Engineer: The target is the lipid/polyisoprenoid-binding YceI-like domain-containing protein from a Cyclobacteriaceae bacterium.

Target sequence: MKNILFLTLALIFGTSINSSAQKFNIDNEISSLTIFGTSTLHDWKLNAEKIIGNAEFEITGKKLKSIKALSIEVPVEPMKSGLDAIDSHMRTAMTANNSSVVTFILKEVTMLAQNTIGGYTVQANGNITIIKNTKPVALQATIEMKDDGSIRIFGETHINMTDYGVAPPQAEMGSIKTEDEVKVVFDVVFVK

Starting minibinder: SEEEEAEKLFERSIIPLVRLKKEMKKNGKKPSYEELEKVLKVVGEDLPELYRIWKENKDLSIFFYIQQLIIELAQIEEYAQQ

Structure prediction before any mutation:
Amino acid sequence: MKNILFLTLALIFGTSINSSAQKFNIDNEISSLTIFGTSTLHDWKLNAEKIIGNAEFEITGKKLKSIKALSIEVPVEPMKSGLDAIDSHMRTAMTANNSSVVTFILKEVTMLAQNTIGGYTVQANGNITIIKNTKPVALQATIEMKDDGSIRIFGETHINMTDYGVAPPQAEMGSIKTEDEVKVVFDVVFVK
Amino acid sequence: SEEEEAEKLFERSIIPLVRLKKEMKKNGKKPSYEELEKVLKVVGEDLPELYRIWKENKDLSIFFYIQQLIIELAQIEEYAQQ
Repeated sequence: MKNILFLTLALIFGTSINSSAQKFNIDNEISSLTIFGTSTLHDWKLNAEKIIGNAEFEITGKKLKSIKALSIEVPVEPMKSGLDAIDSHMRTAMTANNSSVVTFILKEVTMLAQNTIGGYTVQANGNITIIKNTKPVALQATIEMKDDGSIRIFGETHINMTDYGVAPPQAEMGSIKTEDEVKVVFDVVFVK
Repeated sequence: SEEEEAEKLFERSIIPLVRLKKEMKKNGKKPSYEELEKVLKVVGEDLPELYRIWKENKDLSIFFYIQQLIIELAQIEEYAQQ
């Protein structure tokens, strides 16, 4: 019967689309995220102490086919001053696990291009949430498929604090002033 | 508002810190014990209050007040050890 043969061919083609998305988590110990800013006083930076994240990558062989999901969460915690008199006085004010969180959630990959074996350029749209303010962001990153099966994603982007309702510090009629634009430099490693 | 209070605390602390740092750089010498103690007393009172305000409303603007004060304190400590 010709209809039975046609159904058999459809099943053969259907099986060729089996791809598996694999779940990965950030290895915090080999990942970094740093915010660089400027001010009238000096340049400054803020290193993320902890980076929490997960992603779902579609991989065939050693080739990255797509990013199905990706989210990153960064707890925001103040640095210590390094002065015992100040830090000792502030001990009771500094409580664990009460920090604000900054999140990134991938919404759409707009471009994924292979440049080298295991190397990719990605352009993506996502949402950055700072406390109660969520804004869409477009960013570009480099993806490196490592020999040990881990996936490194690194790049930089610029954001304005005021877009998220964050007023840059200022004093003395603006003669002491933090600039609104900051650079976010990330280098995150996802492991199975 | 607590936001206006935080701004006042930041100004009260950051201005004398910056002035102290400028004097240390200009004169190439450590501050007097009295000058340092006076500035650290003000900052030592204001930082815990800024932390309290930040914890209650989670406003990153106030977090950055705290960060800028800490950065200036660290620079003064580093400079004083030279």

Analyst: All structures and binding outcomes here are computed predictions, not measurements.

Engineer: The binder's Gln68, in helix 3, rests against the target's Pro169. What does Q68F do?

Analyst: It is predicted to be neutral, so it is not kept. The ring adds the target's Trp44, but the binder's Ile71 loses that residue, which may cancel any gain.

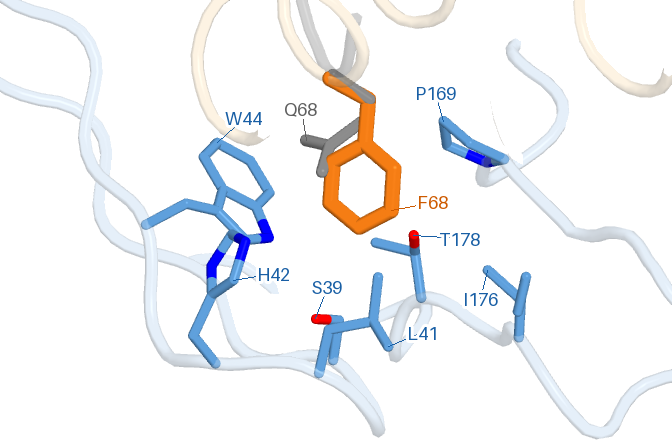
Q68F near the target's Trp44 and Pro169, with the old side chain gray, the new one orange and target residues blue. The close-ups each come from a single predicted structure, whose polar contacts are dashed; some don't hold up in repeat predictions, and the text doesn't count them.

Engineer: What about V18I+L40F+L60F? On the target, Val18 touches Leu41 and Ile176, Leu40 touches Ile86, and Leu60 meets Val76, Ile130 and Val166.

Analyst: The modelled interaction gets far weaker, with no reliable placement of the binder. Larger side chains may crowd these sites, but no single mutation can be blamed.

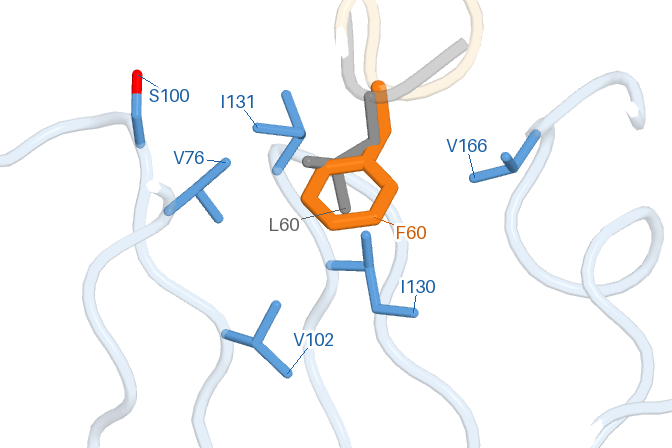
L60F beside the target's Val76, Ile130 and Val166.

Engineer: Phe63 in the binder's helix 3 lies against the target's Leu46, Val76, Glu77 and Pro78. How does F63K fare?

Analyst: It is a far poorer predicted binder, and its position on the target becomes uncertain. Burying a charge in this mostly hydrophobic patch is probably costly, even with a glutamate nearby.

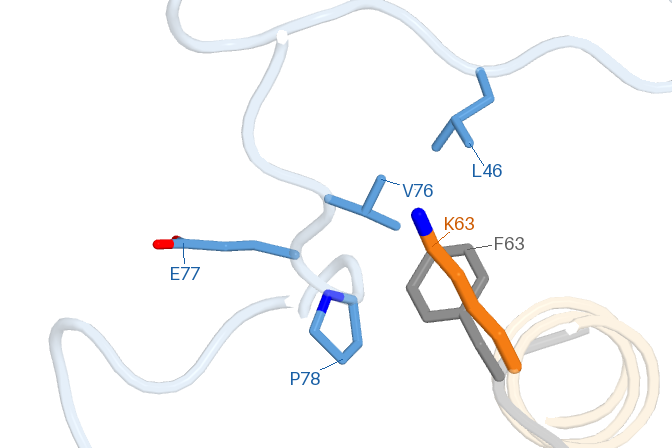
F63K overlaid on the earlier pose, with the target's Leu46, Val76, Glu77 and Pro78.

Engineer: And F10L+Y65F+E77H? The binder's Phe10 and Tyr65 both contact the target's Pro169, Phe10 also reaches Gln170, and the binder's Glu77 touches the target's Leu83.

Analyst: This mutant falls far behind in the prediction, and no trustworthy complex emerges. Aromatic rings stack well on proline, so losing Phe10 could matter, but the three effects are inseparable.

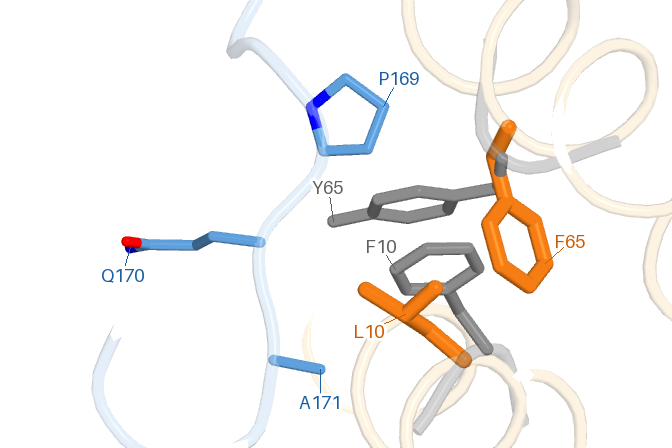
F10L+Y65F overlaid on the earlier pose, near the target's Pro169, Gln170 and Ala171.

Engineer: The binder's Trp54, in helix 2, leans on the target's Pro78. What happens with W54Y?

Analyst: Predicted binding is about the same, and the starting design stays. Tyrosine trades the proline contact for a hydrogen bond to the target's Ser100, apparently an even exchange.

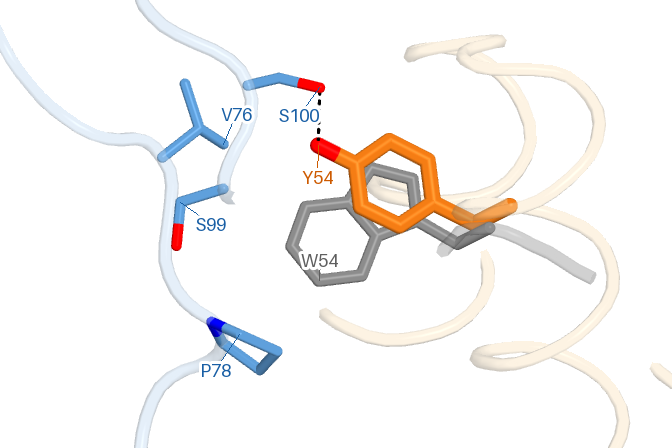
W54Y near the target's Pro78 and Ser100.

Engineer: In the same helix, Tyr51 covers the target's Pro78, Met90, Ala93 and Met94. What about Y51M?

Analyst: The modelled interaction hardly changes, so the mutation is set aside. Methionine retains only Met90 and Ala93, suggesting that the ring's extra coverage is dispensable.

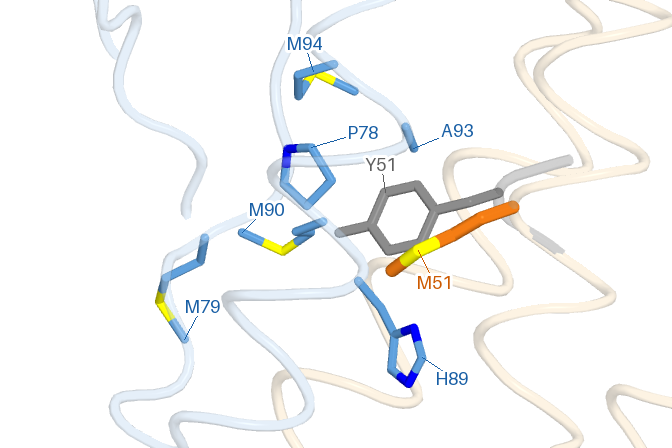
Y51M with the target's Pro78, Met90, Ala93 and Met94.

Engineer: How about V18A+Q75F+E77P? These binder positions contact the target's Leu41 and Ile176, His42, and Leu83, respectively.

Analyst: Together they are predicted to impair binding severely, leaving no dependable pose. Proline could disrupt helix 3 and alanine offers less hydrophobic surface, though neither cause is isolated.

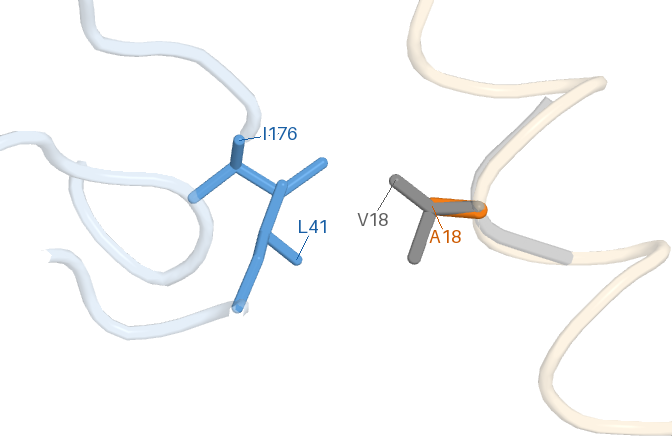
V18A overlaid on the earlier pose, beside the target's Leu41 and Ile176.

Engineer: The binder's Gln67, in helix 3, touches the target's Leu46 and Pro78 and hydrogen-bonds to the Met79 backbone. What does Q67F do?

Analyst: It is predicted to improve binding and becomes the best design so far. The pose shifts, and the ring sits among the target's Trp44, Leu46, Ser81, Ile86 and Met90. The binder's Phe63 also gains the target's Met90 and Met94. Filling this largely nonpolar pocket probably outweighs the lost hydrogen bond.

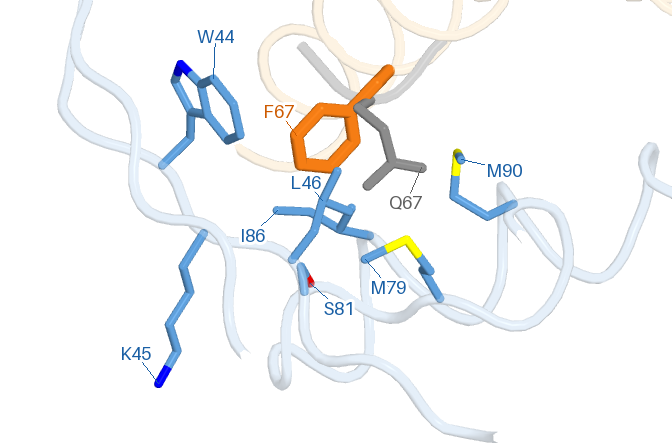
Q67F among the target's Trp44, Leu46, Ser81, Ile86 and Met90.

Engineer: On that design, what about I15V+R19E+I71R? Ile15 touches the target's Glu172, Arg19 forms a salt bridge with it, and Ile71 contacts the target's His42 and Ile86.

Analyst: The combination is predicted to be strongly deleterious, with no credible docking. Glu19 would face a like charge, and Arg71 would bring charge to a packing site. Either might contribute.

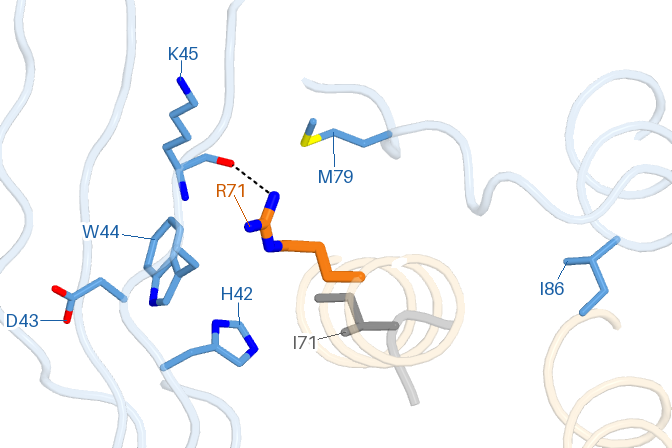
I71R near the target's His42, Trp44 and Ile86.

Engineer: Glu72 in the binder's helix 3 hydrogen-bonds to the target's His42. And with E72T?

Analyst: The modelled interaction gets weaker. Threonine only grazes His42, probably being too short to replace the carboxylate. The binder's Gln68 and Gln75 now bond to that histidine, apparently without making up the loss.

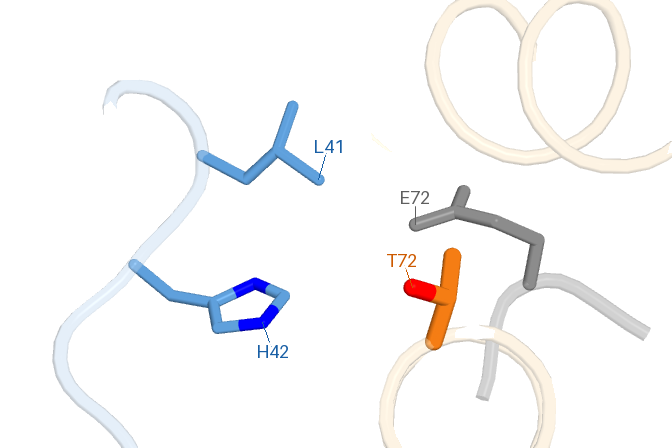
E72T beside the target's Leu41 and His42.

Engineer: What of F64R+I66A+E77Y? Phe64 nestles among the target's Trp44, Leu46, Met161, Val166 and Pro169, and Ile66 brushes Met90 and Met94. The binder's Glu77 now hydrogen-bonds to the target's His89.

Analyst: This is a much poorer predicted binder, with no settled position. Arginine in that hydrophobic pocket is the likeliest problem, but the other mutations may share the blame.

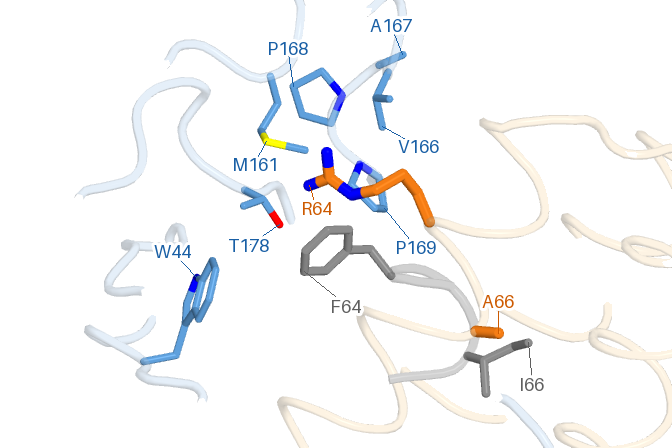
F64R+I66A, with the target's Trp44, Met161, Val166 and Pro169 drawn.

Engineer: The binder's Gln68 still touches the target's Pro169. How does Q68F fare alongside Phe67?

Analyst: It again comes out level in the prediction and is not adopted. The ring reaches the target's Trp44, Pro169 and Thr178, while the binder's Phe67 loses Ile86 and its Ile14 loses Ile176. Local gains may be offset elsewhere.

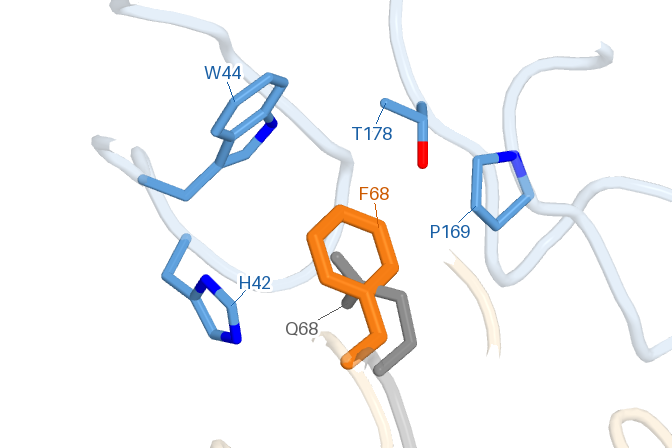
Q68F with the target's Trp44, Pro169 and Thr178.

Engineer: In the shifted pose, the binder's Trp54 contacts the target's Val76, Glu77, Met94 and Ser100. What does W54Y do now?

Analyst: Here it is predicted to be beneficial, and it joins Q67F in the best design so far. Tyrosine stays against the target's Glu77 and Met94 and hydrogen-bonds to Glu77 and Ser100. The shift seems to have brought a second partner within the hydroxyl's reach, so a neutral mutation can merit retesting once the pose moves.

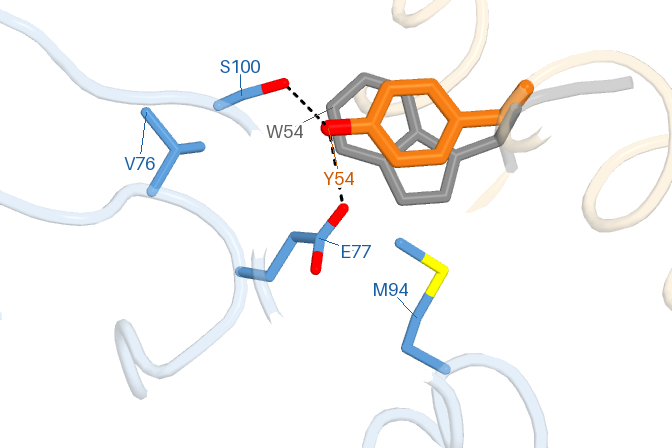
W54Y among the target's Val76, Glu77, Met94 and Ser100.

Engineer: The binder's Phe63 now sits against the target's Leu46, Val76, Met90 and Met94. What about F63W?

Analyst: It comes out behind in the prediction. Tryptophan keeps three of those neighbours but loses Val76. Taken with the lysine result, this suggests the site needs both hydrophobicity and the right shape.

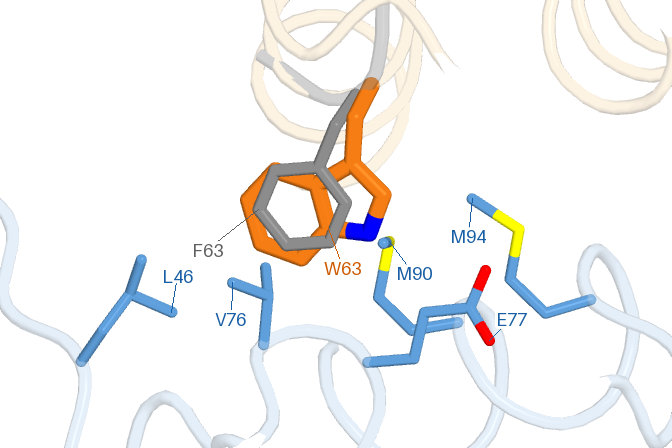
F63W among the target's Leu46, Val76, Met90 and Met94.

Engineer: And V18A alone? That valine in the binder's helix 1 contacts the target's Leu41 and Ile176.

Analyst: It is predicted to impair binding, though less than the earlier mutant containing it. Alanine keeps Leu41 but loses Ile176, so valine's branches probably help bridge the two.

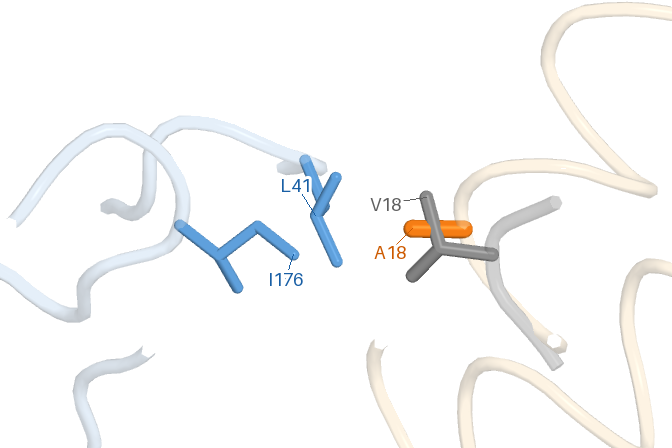
V18A beside the target's Leu41 and Ile176.

Engineer: The binder's Lys55, in helix 2, has no lasting target contact at this point. What does K55Q do?

Analyst: Predicted binding is essentially unchanged, and lysine stays. Glutamine merely skims the target's Glu77 and Thr95, as might be expected at the interface's edge.

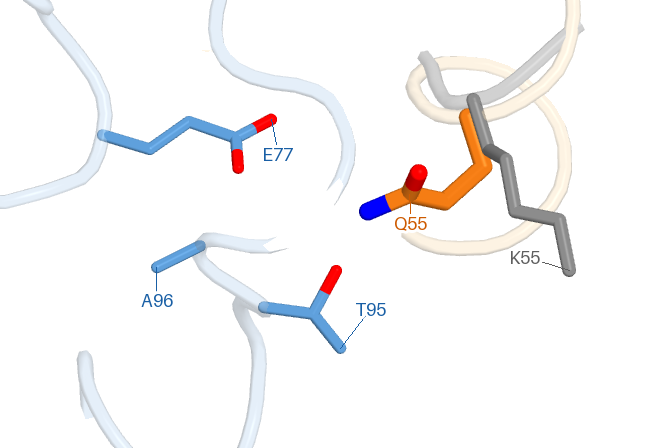
K55Q near the target's Glu77, Thr95 and Ala96.

Engineer: The binder's Phe67 contacts the target's Trp44, Leu46, Ser81, Ile86 and Met90. What happens with F67G?

Analyst: The modelled interaction gets far weaker, and the binder cannot be placed with confidence. Glycine would empty the pocket and may also loosen helix 3.

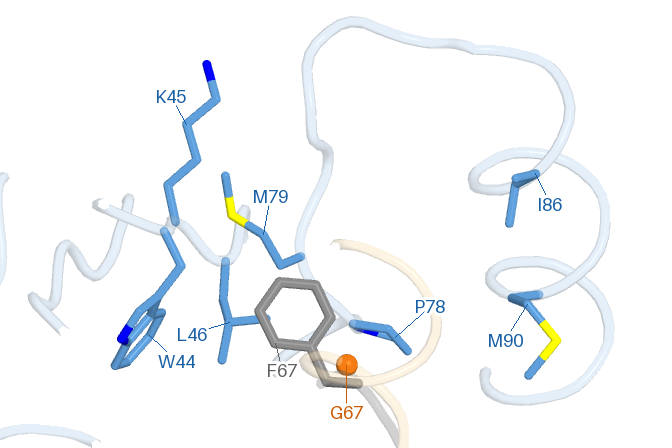
F67G with the target's Trp44, Leu46, Ile86 and Met90.

Engineer: How about I14V+K21T+Y51M? In helix 1, Ile14 touches the target's Ile176 and Lys21 grazes His42. Tyr51 contacts the target's Ala93 and Met94 and hydrogen-bonds to the Ala96 backbone.

Analyst: This mutant comes out ahead in the prediction, and all three mutations are kept. Val14 still meets Ile176, Thr21 has no stable contact, and Met51 retains only Ala93. These contacts don't explain the gain. Y51M alone was neutral in the earlier pose, so no one mutation gets the credit.

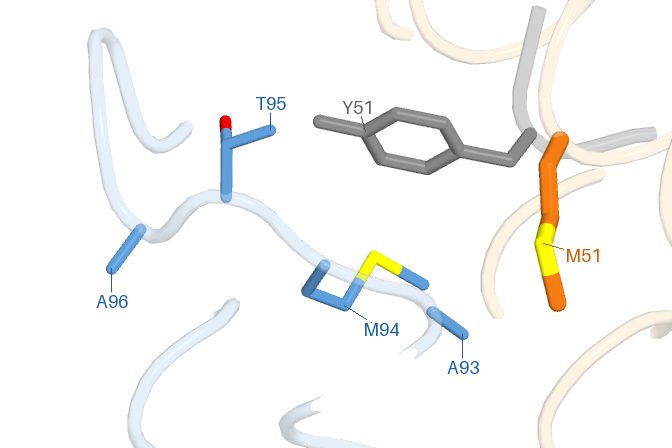
Y51M near the target's Ala93, Met94 and Ala96.

Engineer: Which design is best overall?

Analyst: The one carrying I14V+K21T+Y51M+W54Y+Q67F. It is a far better predicted binder than the starting design, with a confidently modelled interface.

Final sequence: SEEEEAEKLFERSVIPLVRLTKEMKKNGKKPSYEELEKVLKVVGEDLPELMRIYKENKDLSIFFYIFQLIIELAQIEEYAQQ

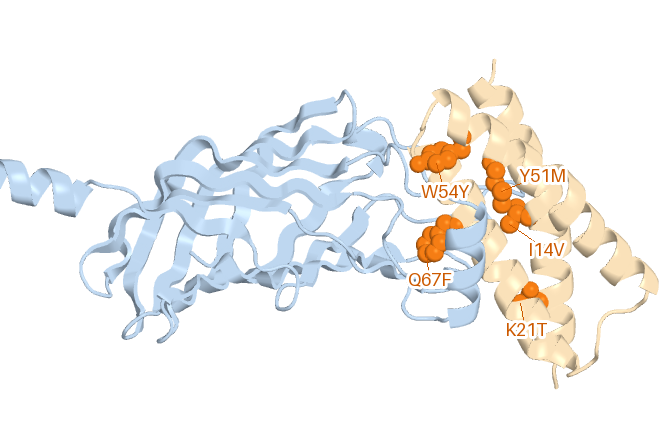
The final complex, with the target pale blue, the binder pale orange and side chains that differ from the start as orange spheres.

Engineer: What does this target want from a binder?

Analyst: The predictions favor a hydrophobic face on helix 3. Phenylalanines at binder positions 63 and 67 cover the target's patch around Leu46 and Met90. The binder's Phe64 occupies the neighbouring pocket by the target's Trp44, Met161 and Val166, although it was never changed alone.

Around that core, they favor tyrosine at 54, which can bond to the target's Glu77, glutamate at 72 for the target's His42, and valine at 18 between the target's Leu41 and Ile176. The binder's Arg19 keeps its salt bridge to the target's Glu172, but its separate value is untested. Positions 51, 55 and 68 appear more tolerant.

They disfavor lysine or tryptophan at 63, glycine at 67, and the shorter side chains tried at 18 and 72. Charges elsewhere on the hydrophobic face also look risky, and extra contacts alone do not guarantee better predicted binding.